Designing a nanobody against a DUF1858 domain-containing protein

The target is a DUF1858 domain-containing protein from Bacillota.

Target sequence: MMKIIQLNNSLYDICQKHPEVISIMSELGFTHINKPGLLQTAGKVMTIEKGCKMRGIPFDMVAKTFEQHGFTLMED

Starting nanobody, numbered sequentially along the chain: QVQLVESGGGVVQAGGSLRLSCAASGSSFSLLPMAWYRQAPGNVRRLVAAIDASGTSTNYEDSVRGRFTISRDNAENTVSLQMNSLKPEDTAIYYCNVLKTVLYSELSRGSWGQGTQVTVSS

The predicted pose of the binder on its target:
Amino acid sequence: MMKIIQLNNSLYDICQKHPEVISIMSELGFTHINKPGLLQTAGKVMTIEKGCKMRGIPFDMVAKTFEQHGFTLMED
Amino acid sequence: QVQLVESGGGVVQAGGSLRLSCAASGSSFSLLPMAWYRQAPGNVRRLVAAIDASGTSTNYEDSVRGRFTISRDNAENTVSLQMNSLKPEDTAIYYCNVLKTVLYSELSRGSWGQGTQVTVSS
């Protein structure tokens, strides 16, 4: 099955559909994603792109990491 | 570049079926993942279904999962969408294109076709 992530979706919605994304985000340096309740609150208004800008993480690195885990990333 | 012509749309009663077809031309069809998109009145165009280049891996929007089937024939350069158990909310213009992704946006450059209208009456 082809695994697709719509980047316009909130981090909360992405992780609900694909729970393994939590581990991938931790691998990329978003370790606070594991704090209880944070995903259900801040995660509903956060996107992967916003997180990358806030943390100074190059989006190309993030995109390659998700592809290595079998995800296809879409903006629209 | 890939040139695309959609067909097979029409008016159908709720619960009915339609099969959409997409004729592709261009030298790279068998190398490209393909997709069907739809645009309902007053809404943005959204992904409905996607299929990888070999035809072995697929993805579906949750609302059509189990009702729609995407397939491809690389020998005939065609992509198809079998739509069963149609609902009024499936009413839209349906378009096919190369699957548009962030890493391969250069390969997905190209104009959309005119699309094919699907209207589902209750």
């Amino acid at each position: 099955m082809m695994k697709i992530i719509q980047l316009n979706n909130s981090l909360y919605d992405i992780c609900q559909k694909h729970p393994e994304v939590i581990s991938i985000m931790s691998e990329l340096g978003f370790t606070h994603i594991n704090k209880p309740g944070l995903l259900q609150t801040a995660g509903k208004v956060m996107t992967i792109e916003k997180g990358c800008k806030m943390r100074g993480i190059p989006f190309d690195m993030v995109a390659k990491t998700f592809e290595q885990h079998g995800f296809t990333l879409m903006e629209d | 570049q890939v040139q695309l012509v959609e067909s097979g749309g029409g008016v159908v009663q709720a619960g009915g079926s339609l099969r959409l077809s997409c004729a592709a031309s261009g030298s790279s069809f068998s190398l490209l993942p393909m997709a069907w998109y739809r645009q309902a009145p007053g809404n943005v165009r959204r992904l409905v279904a996607a299929i990888d280049a070999s035809g072995t891996s697929t993805n579906y929007e949750d609302s059509v999962r189990g009702r729609f089937t995407i397939s491809r024939d690389n020998a005939e350069n065609t992509v198809s969408l079998q739509m069963n158990s149609l609902k009024p909310e499936d009413t839209a213009i349906y378009y096919c294109n190369v699957l548009k992704t962030v890493l391969y946006s250069e390969l997905s450059r190209g104009s959309w076709g005119q699309g094919t209208q699907v209207t589902v009456s209750s």

Every structure and every effect on binding described here comes from computation, and none from experiment.

1. Problem: Is T58S+N59L predicted to bind the target better than, worse than, or the same as the starting parent sequence? Solution: Worse. In the parent's CDR2, T58 and N59 both hydrogen-bond to the backbone of target M2, and N59 also rests against target M2 and I4. The mutant has no reliable bound structure. Leucine cannot make side-chain hydrogen bonds, which may matter, but the two mutations cannot be judged separately.

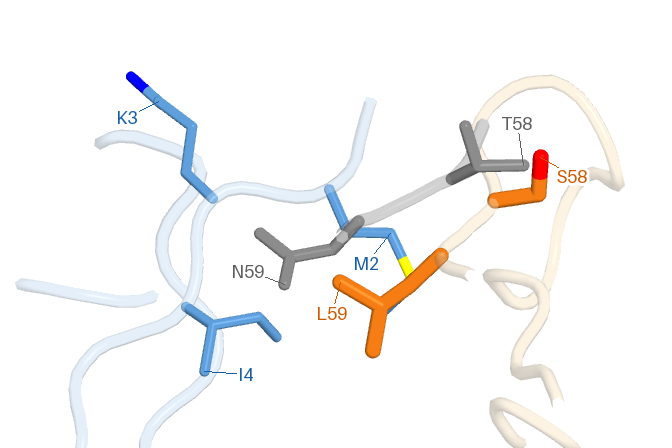
T58S+N59L beside target M2, K3 and I4, with old side chains in gray, new ones in orange and target residues in blue. The close-ups each come from a single predicted structure, whose polar contacts are dashed; the description keeps to bonds found in a majority of the models.

2. Problem: Does L99W give the target a stronger predicted partner than the parent sequence? Solution: No, a weaker one. L99, in CDR3, lies against target M74, and with tryptophan there the binder cannot be placed with confidence. The large ring probably does not fit a space that suits leucine.

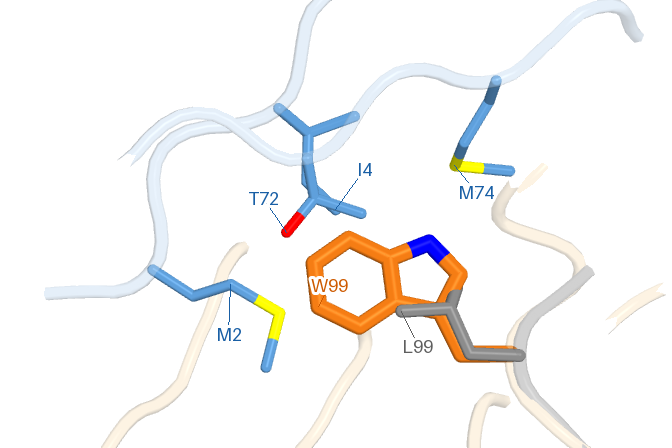
L99W laid onto the parent's pose, with target M2, I4, T72 and M74.

3. Problem: Does D52Y+T58L weaken or strengthen the modelled association with the target? Solution: It weakens it. In CDR2, D52 only grazes target M2, while T58 pairs with it backbone to backbone. The mutant's placement is uncertain, but two larger side chains may crowd that pairing.

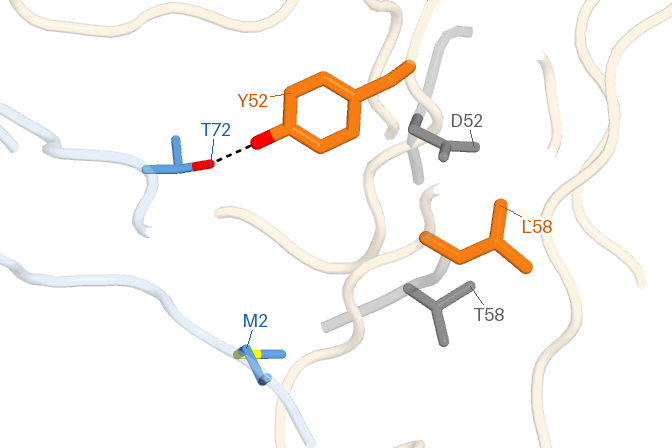
D52Y+T58L with target M2 and T72.

4. Problem: Is predicted binding better, worse or the same with A50V+S57N? Solution: Worse. In the parent's CDR2, A50 lightly touches target M2 and I4, and S57 hydrogen-bonds to the M2 backbone. No dependable complex emerges for the mutant, so a need for small residues here is only an inference.

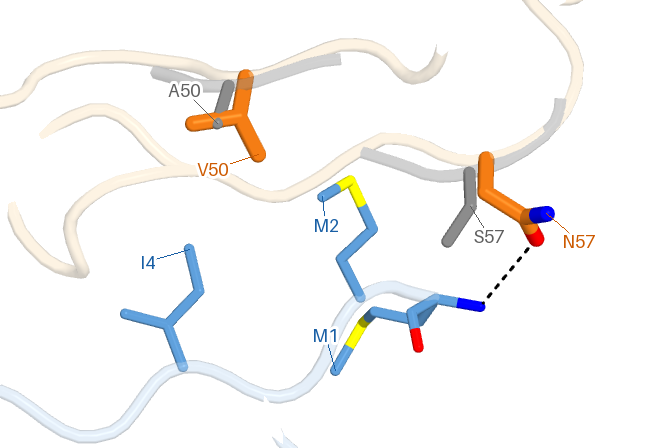
A50V+S57N with target M1, M2 and I4.

5. Problem: Is D52Y+S57M expected to make a stronger partner for the target? Solution: No, a weaker one. Methionine removes the hydroxyl of binder S57, a residue that bonds to the backbone of target M2, and tyrosine adds bulk nearby. Either could be responsible, and the mutant's contacts are too uncertain to say.

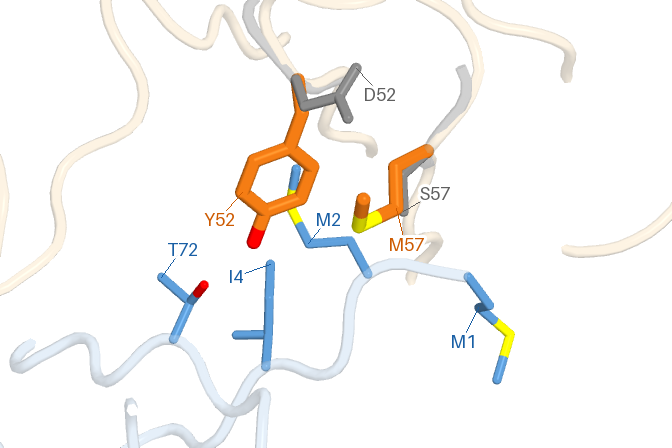
D52Y+S57M laid onto the parent's pose, with target M1, M2, I4 and T72.

6. Problem: Does N59L+T101Y strengthen or weaken the computed association? Solution: It weakens it. Binder N59 holds target M2 and I4 in the parent, and T101, in CDR3, sits against target T72. The mutant finds no convincing binding position. Both mutants carrying N59L fare badly, which casts suspicion on that mutation without isolating it.

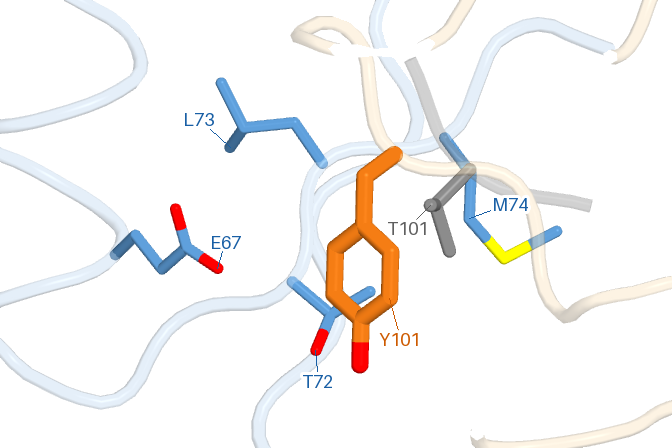
T101Y with target E67, T72, L73 and M74.

7. Problem: Is I51E+T101I better than, worse than, or the same as the parent sequence in predicted binding? Solution: About the same. CDR2 position 51 skims target M2 either way, and I101 meets target T72 as the similarly branched threonine does. Binder K100 gains a backbone hydrogen bond with target E75, and binder L103 reaches target K64, but these bring no net benefit. The parent sequence stays.

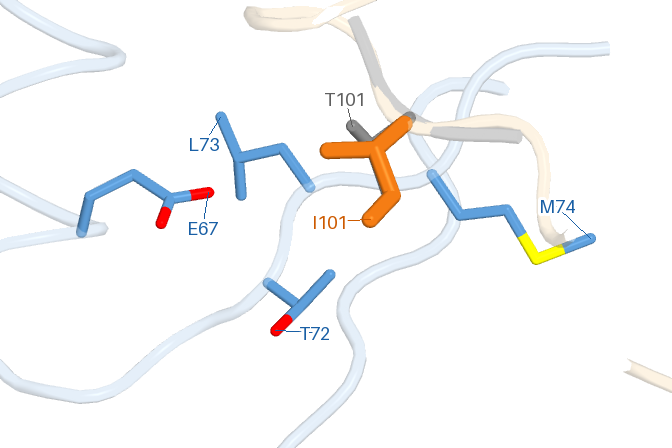
T101I with target E67, T72, L73 and M74.

8. Problem: Does D52F+S57G offer the target a stronger partner in the model? Solution: No, a weaker one. Glycine strips the side chain from binder S57, which bonds to the backbone of target M2, and may loosen CDR2. Phenylalanine puts a ring where D52 hardly meets that methionine. Without a trustworthy structure, the cause remains open.

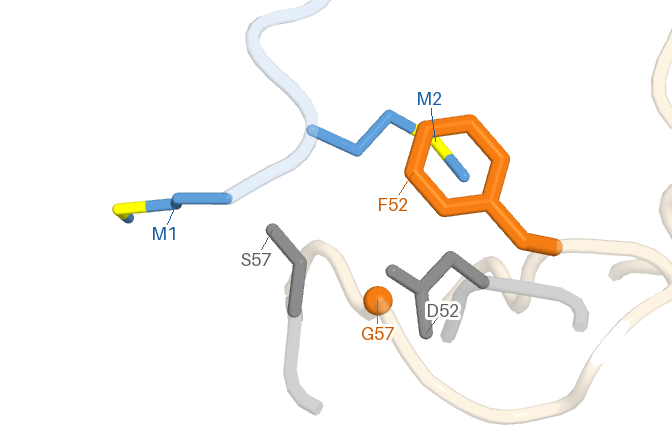
D52F+S57G with target M1 and M2.

9. Problem: Does P33I+Y104Q weaken or strengthen the predicted association? Solution: It strengthens it greatly, and this mutant becomes the parent sequence. P33, in CDR1, has no lasting target contact, whereas I33 nestles against the hydrophobic target M2. CDR3 position 104 makes no consistent contact before or after. Framework Y37 now meets target M74, and binder K100 lies along target E75 with a backbone hydrogen bond. Isoleucine offers the most direct explanation, though Y104Q may help indirectly.

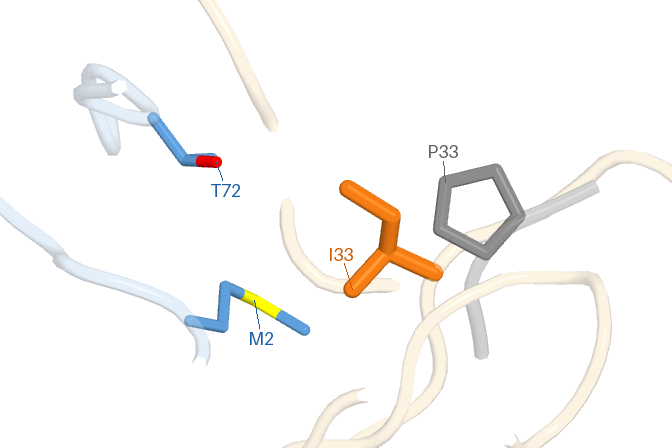
P33I with target M2 and T72.

10. Problem: Is A50E+S105E expected to bind better than, worse than, or the same as the new parent sequence? Solution: Far worse. In the parent, A50 is close to the nonpolar target M2 and I4, and S105, in CDR3, brushes target E75. The mutant cannot be positioned reliably. Burying one negative charge and setting another beside an acidic residue are both plausible costs.

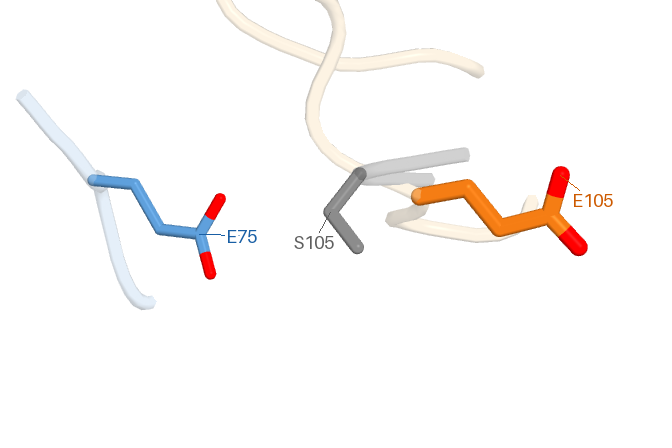
S105E laid onto the parent's pose, with target E75.

11. Problem: Does L32Y give the target a stronger computed partner? Solution: No, an equivalent one, and it is not kept. Neither leucine nor tyrosine at this CDR1 position steadily engages the target. Elsewhere, binder D62 forms a salt bridge with target K17 while binder R65 brings a positive charge near the same lysine, and these effects may offset each other.

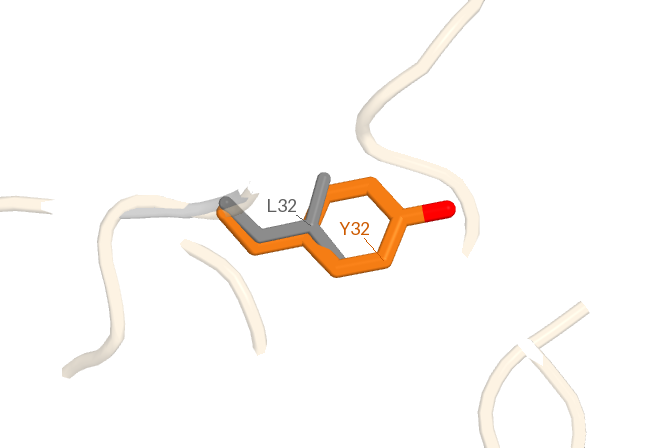
L32Y, with no target residue near enough to be drawn.

12. Problem: Does S105K strengthen or weaken the modelled association? Solution: Neither, so the parent sequence stays. Binder K105 turns serine's faint contact with target E75 into a salt bridge. The attraction may only just repay the cost of restraining a flexible side chain and displacing water.

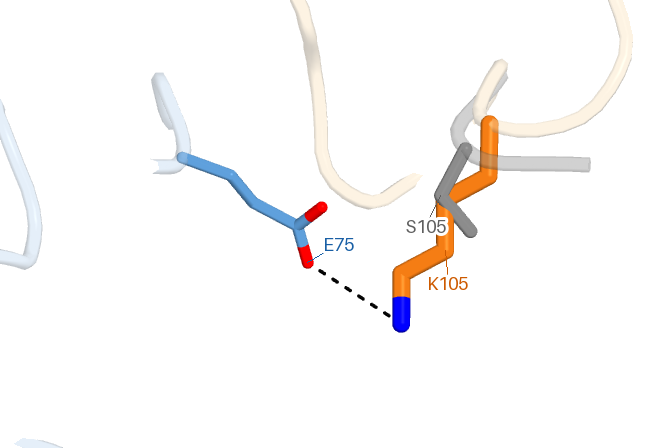
S105K with target E75.

13. Problem: Is predicted binding better, worse or the same with I33T+N59S? Solution: Worse. Binder T33 still meets target M2, and S59 still meets M2 and I4, but position 59 loses its hydrogen bond to the M2 backbone. A new contact between framework L47 and target I4 does not compensate. Serine may be too short, threonine too polar, or both.

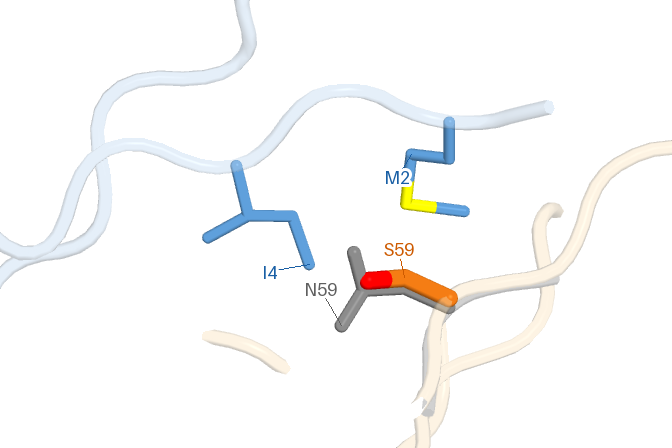
N59S with target M2 and I4.

14. Problem: Is I33N expected to make a stronger partner than the parent sequence? Solution: No, a weaker one. Binder I33 sits snugly against target M2, whereas asparagine scarcely reaches it. This single mutation shows that position 33 matters, probably because methionine favors a nonpolar neighbor. Binder S57 also gains a hydrogen bond to the backbone of target M1, and binder R65 approaches the like-charged target K17.

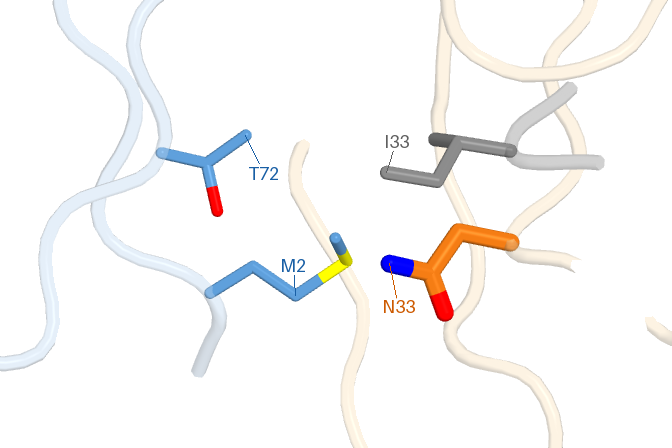
I33N with target M2 and T72.

15. Problem: Does T56D+S105R weaken or strengthen the computed association? Solution: It strengthens it, and both mutations join the parent sequence. Where S105 only brushes target E75, R105 both lies against it and forms a salt bridge. CDR2 position 56 has no steady contact in either form, and binder D62 regains its salt bridge with target K17. Arginine's broad charged group may fit better than lysine's, but a contribution from T56D cannot be excluded.

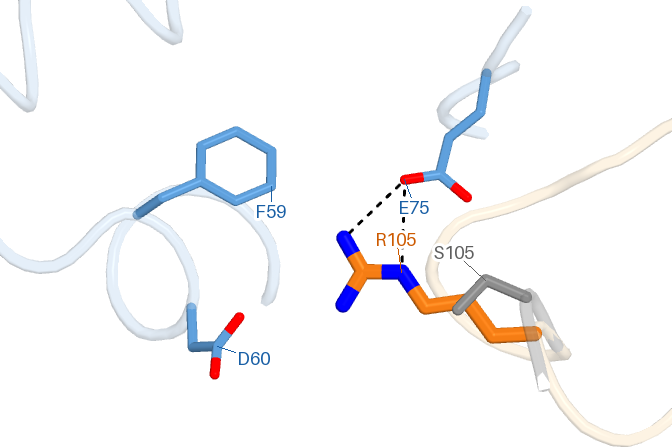
S105R with target F59, D60 and E75.

16. Problem: Is D52N+L103P predicted to bind better than, worse than, or the same as this parent sequence? Solution: Far worse. Binder position 52 grazes target M2 as before. In CDR3, P103 still rests on target E67 but lacks leucine's backbone hydrogen bond to it, and binder T101 loses contact with target T72. Proline's rigid ring may distort the loop, although D52N could share the blame.

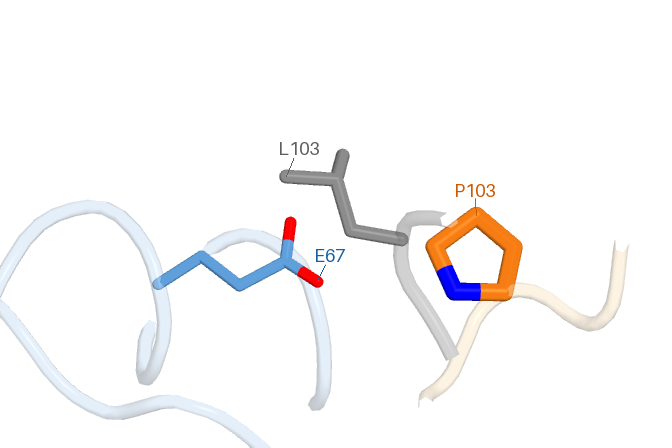
L103P with target E67.

17. Problem: Does I51V+D52F give the target a stronger predicted partner? Solution: No, a weaker one. Binder position 51 stays at the fringe of target M2, while F52 and A50 now press against that residue. These added contacts do not explain the decline. Aspartate might instead help CDR2 keep its shape.

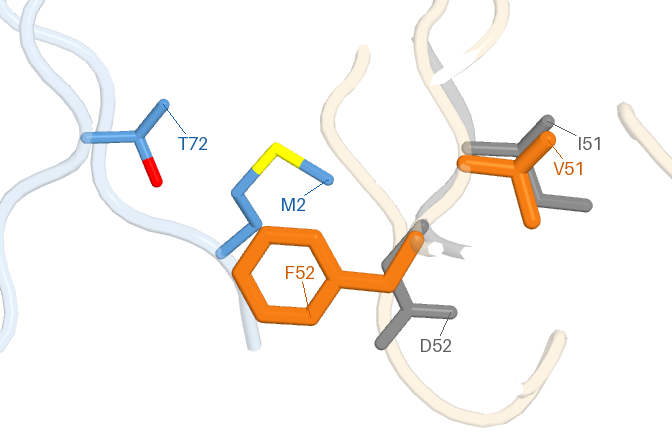
I51V+D52F with target M2 and T72.

18. Problem: Does L103A strengthen or weaken the modelled association? Solution: It strengthens it, and the mutation is kept. Binder L103 lies against target E67 and bonds to it through the backbone, whereas A103 hardly touches it, so the contacts do not account for the gain. That bond appears dispensable, making its loss an unlikely explanation for the proline mutant's result. Alanine may remove nonpolar bulk from beside a charge without constraining the loop.

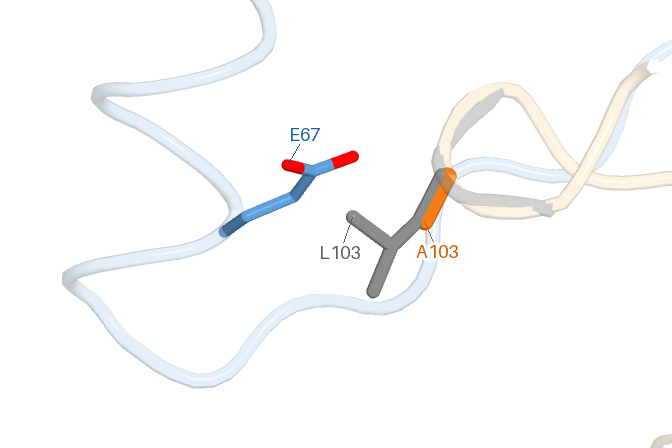
L103A with target E67.

The best design overall carries P33I+T56D+L103A+Y104Q+S105R. It is predicted to bind far better than the starting nanobody, and its interface is modelled with confidence.

Final sequence: QVQLVESGGGVVQAGGSLRLSCAASGSSFSLLIMAWYRQAPGNVRRLVAAIDASGDSTNYEDSVRGRFTISRDNAENTVSLQMNSLKPEDTAIYYCNVLKTVAQRELSRGSWGQGTQVTVSS

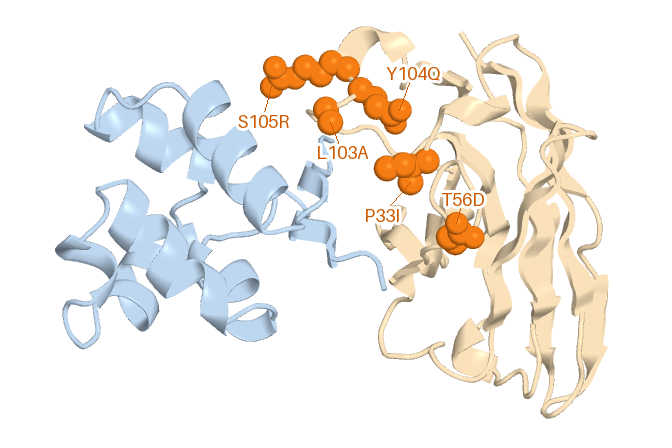
The whole final complex, with the target in pale blue, the binder in pale orange and side chains that differ from the start as orange spheres.

What does this target want from a binder? Around target M2 and I4, the predictions favor a hydrophobic side chain at binder position 33, together with hydrogen bonds from binder S57, T58 and N59 to the M2 backbone. At the other end of the target's chain, they favor binder Y37, L47 and L99 around target M74, and threonine or isoleucine at binder position 101 against target T72. Binder V102 supplies nonpolar contact with target F59 and L73, and the backbones of binder K100 and V102 pair with target E75 and L73. They also favor a small alanine at binder position 103. The best design adds complementary charges, with binder R105 bridging target D60 and E75, and binder D62 facing target K17.

The predictions argue against asparagine at binder position 33 and tryptophan at 99. With less certainty, because these mutations come in pairs, they also discourage replacing binder D52, S57, T58 or N59, placing glutamate at 50 or 105, and putting proline at 103.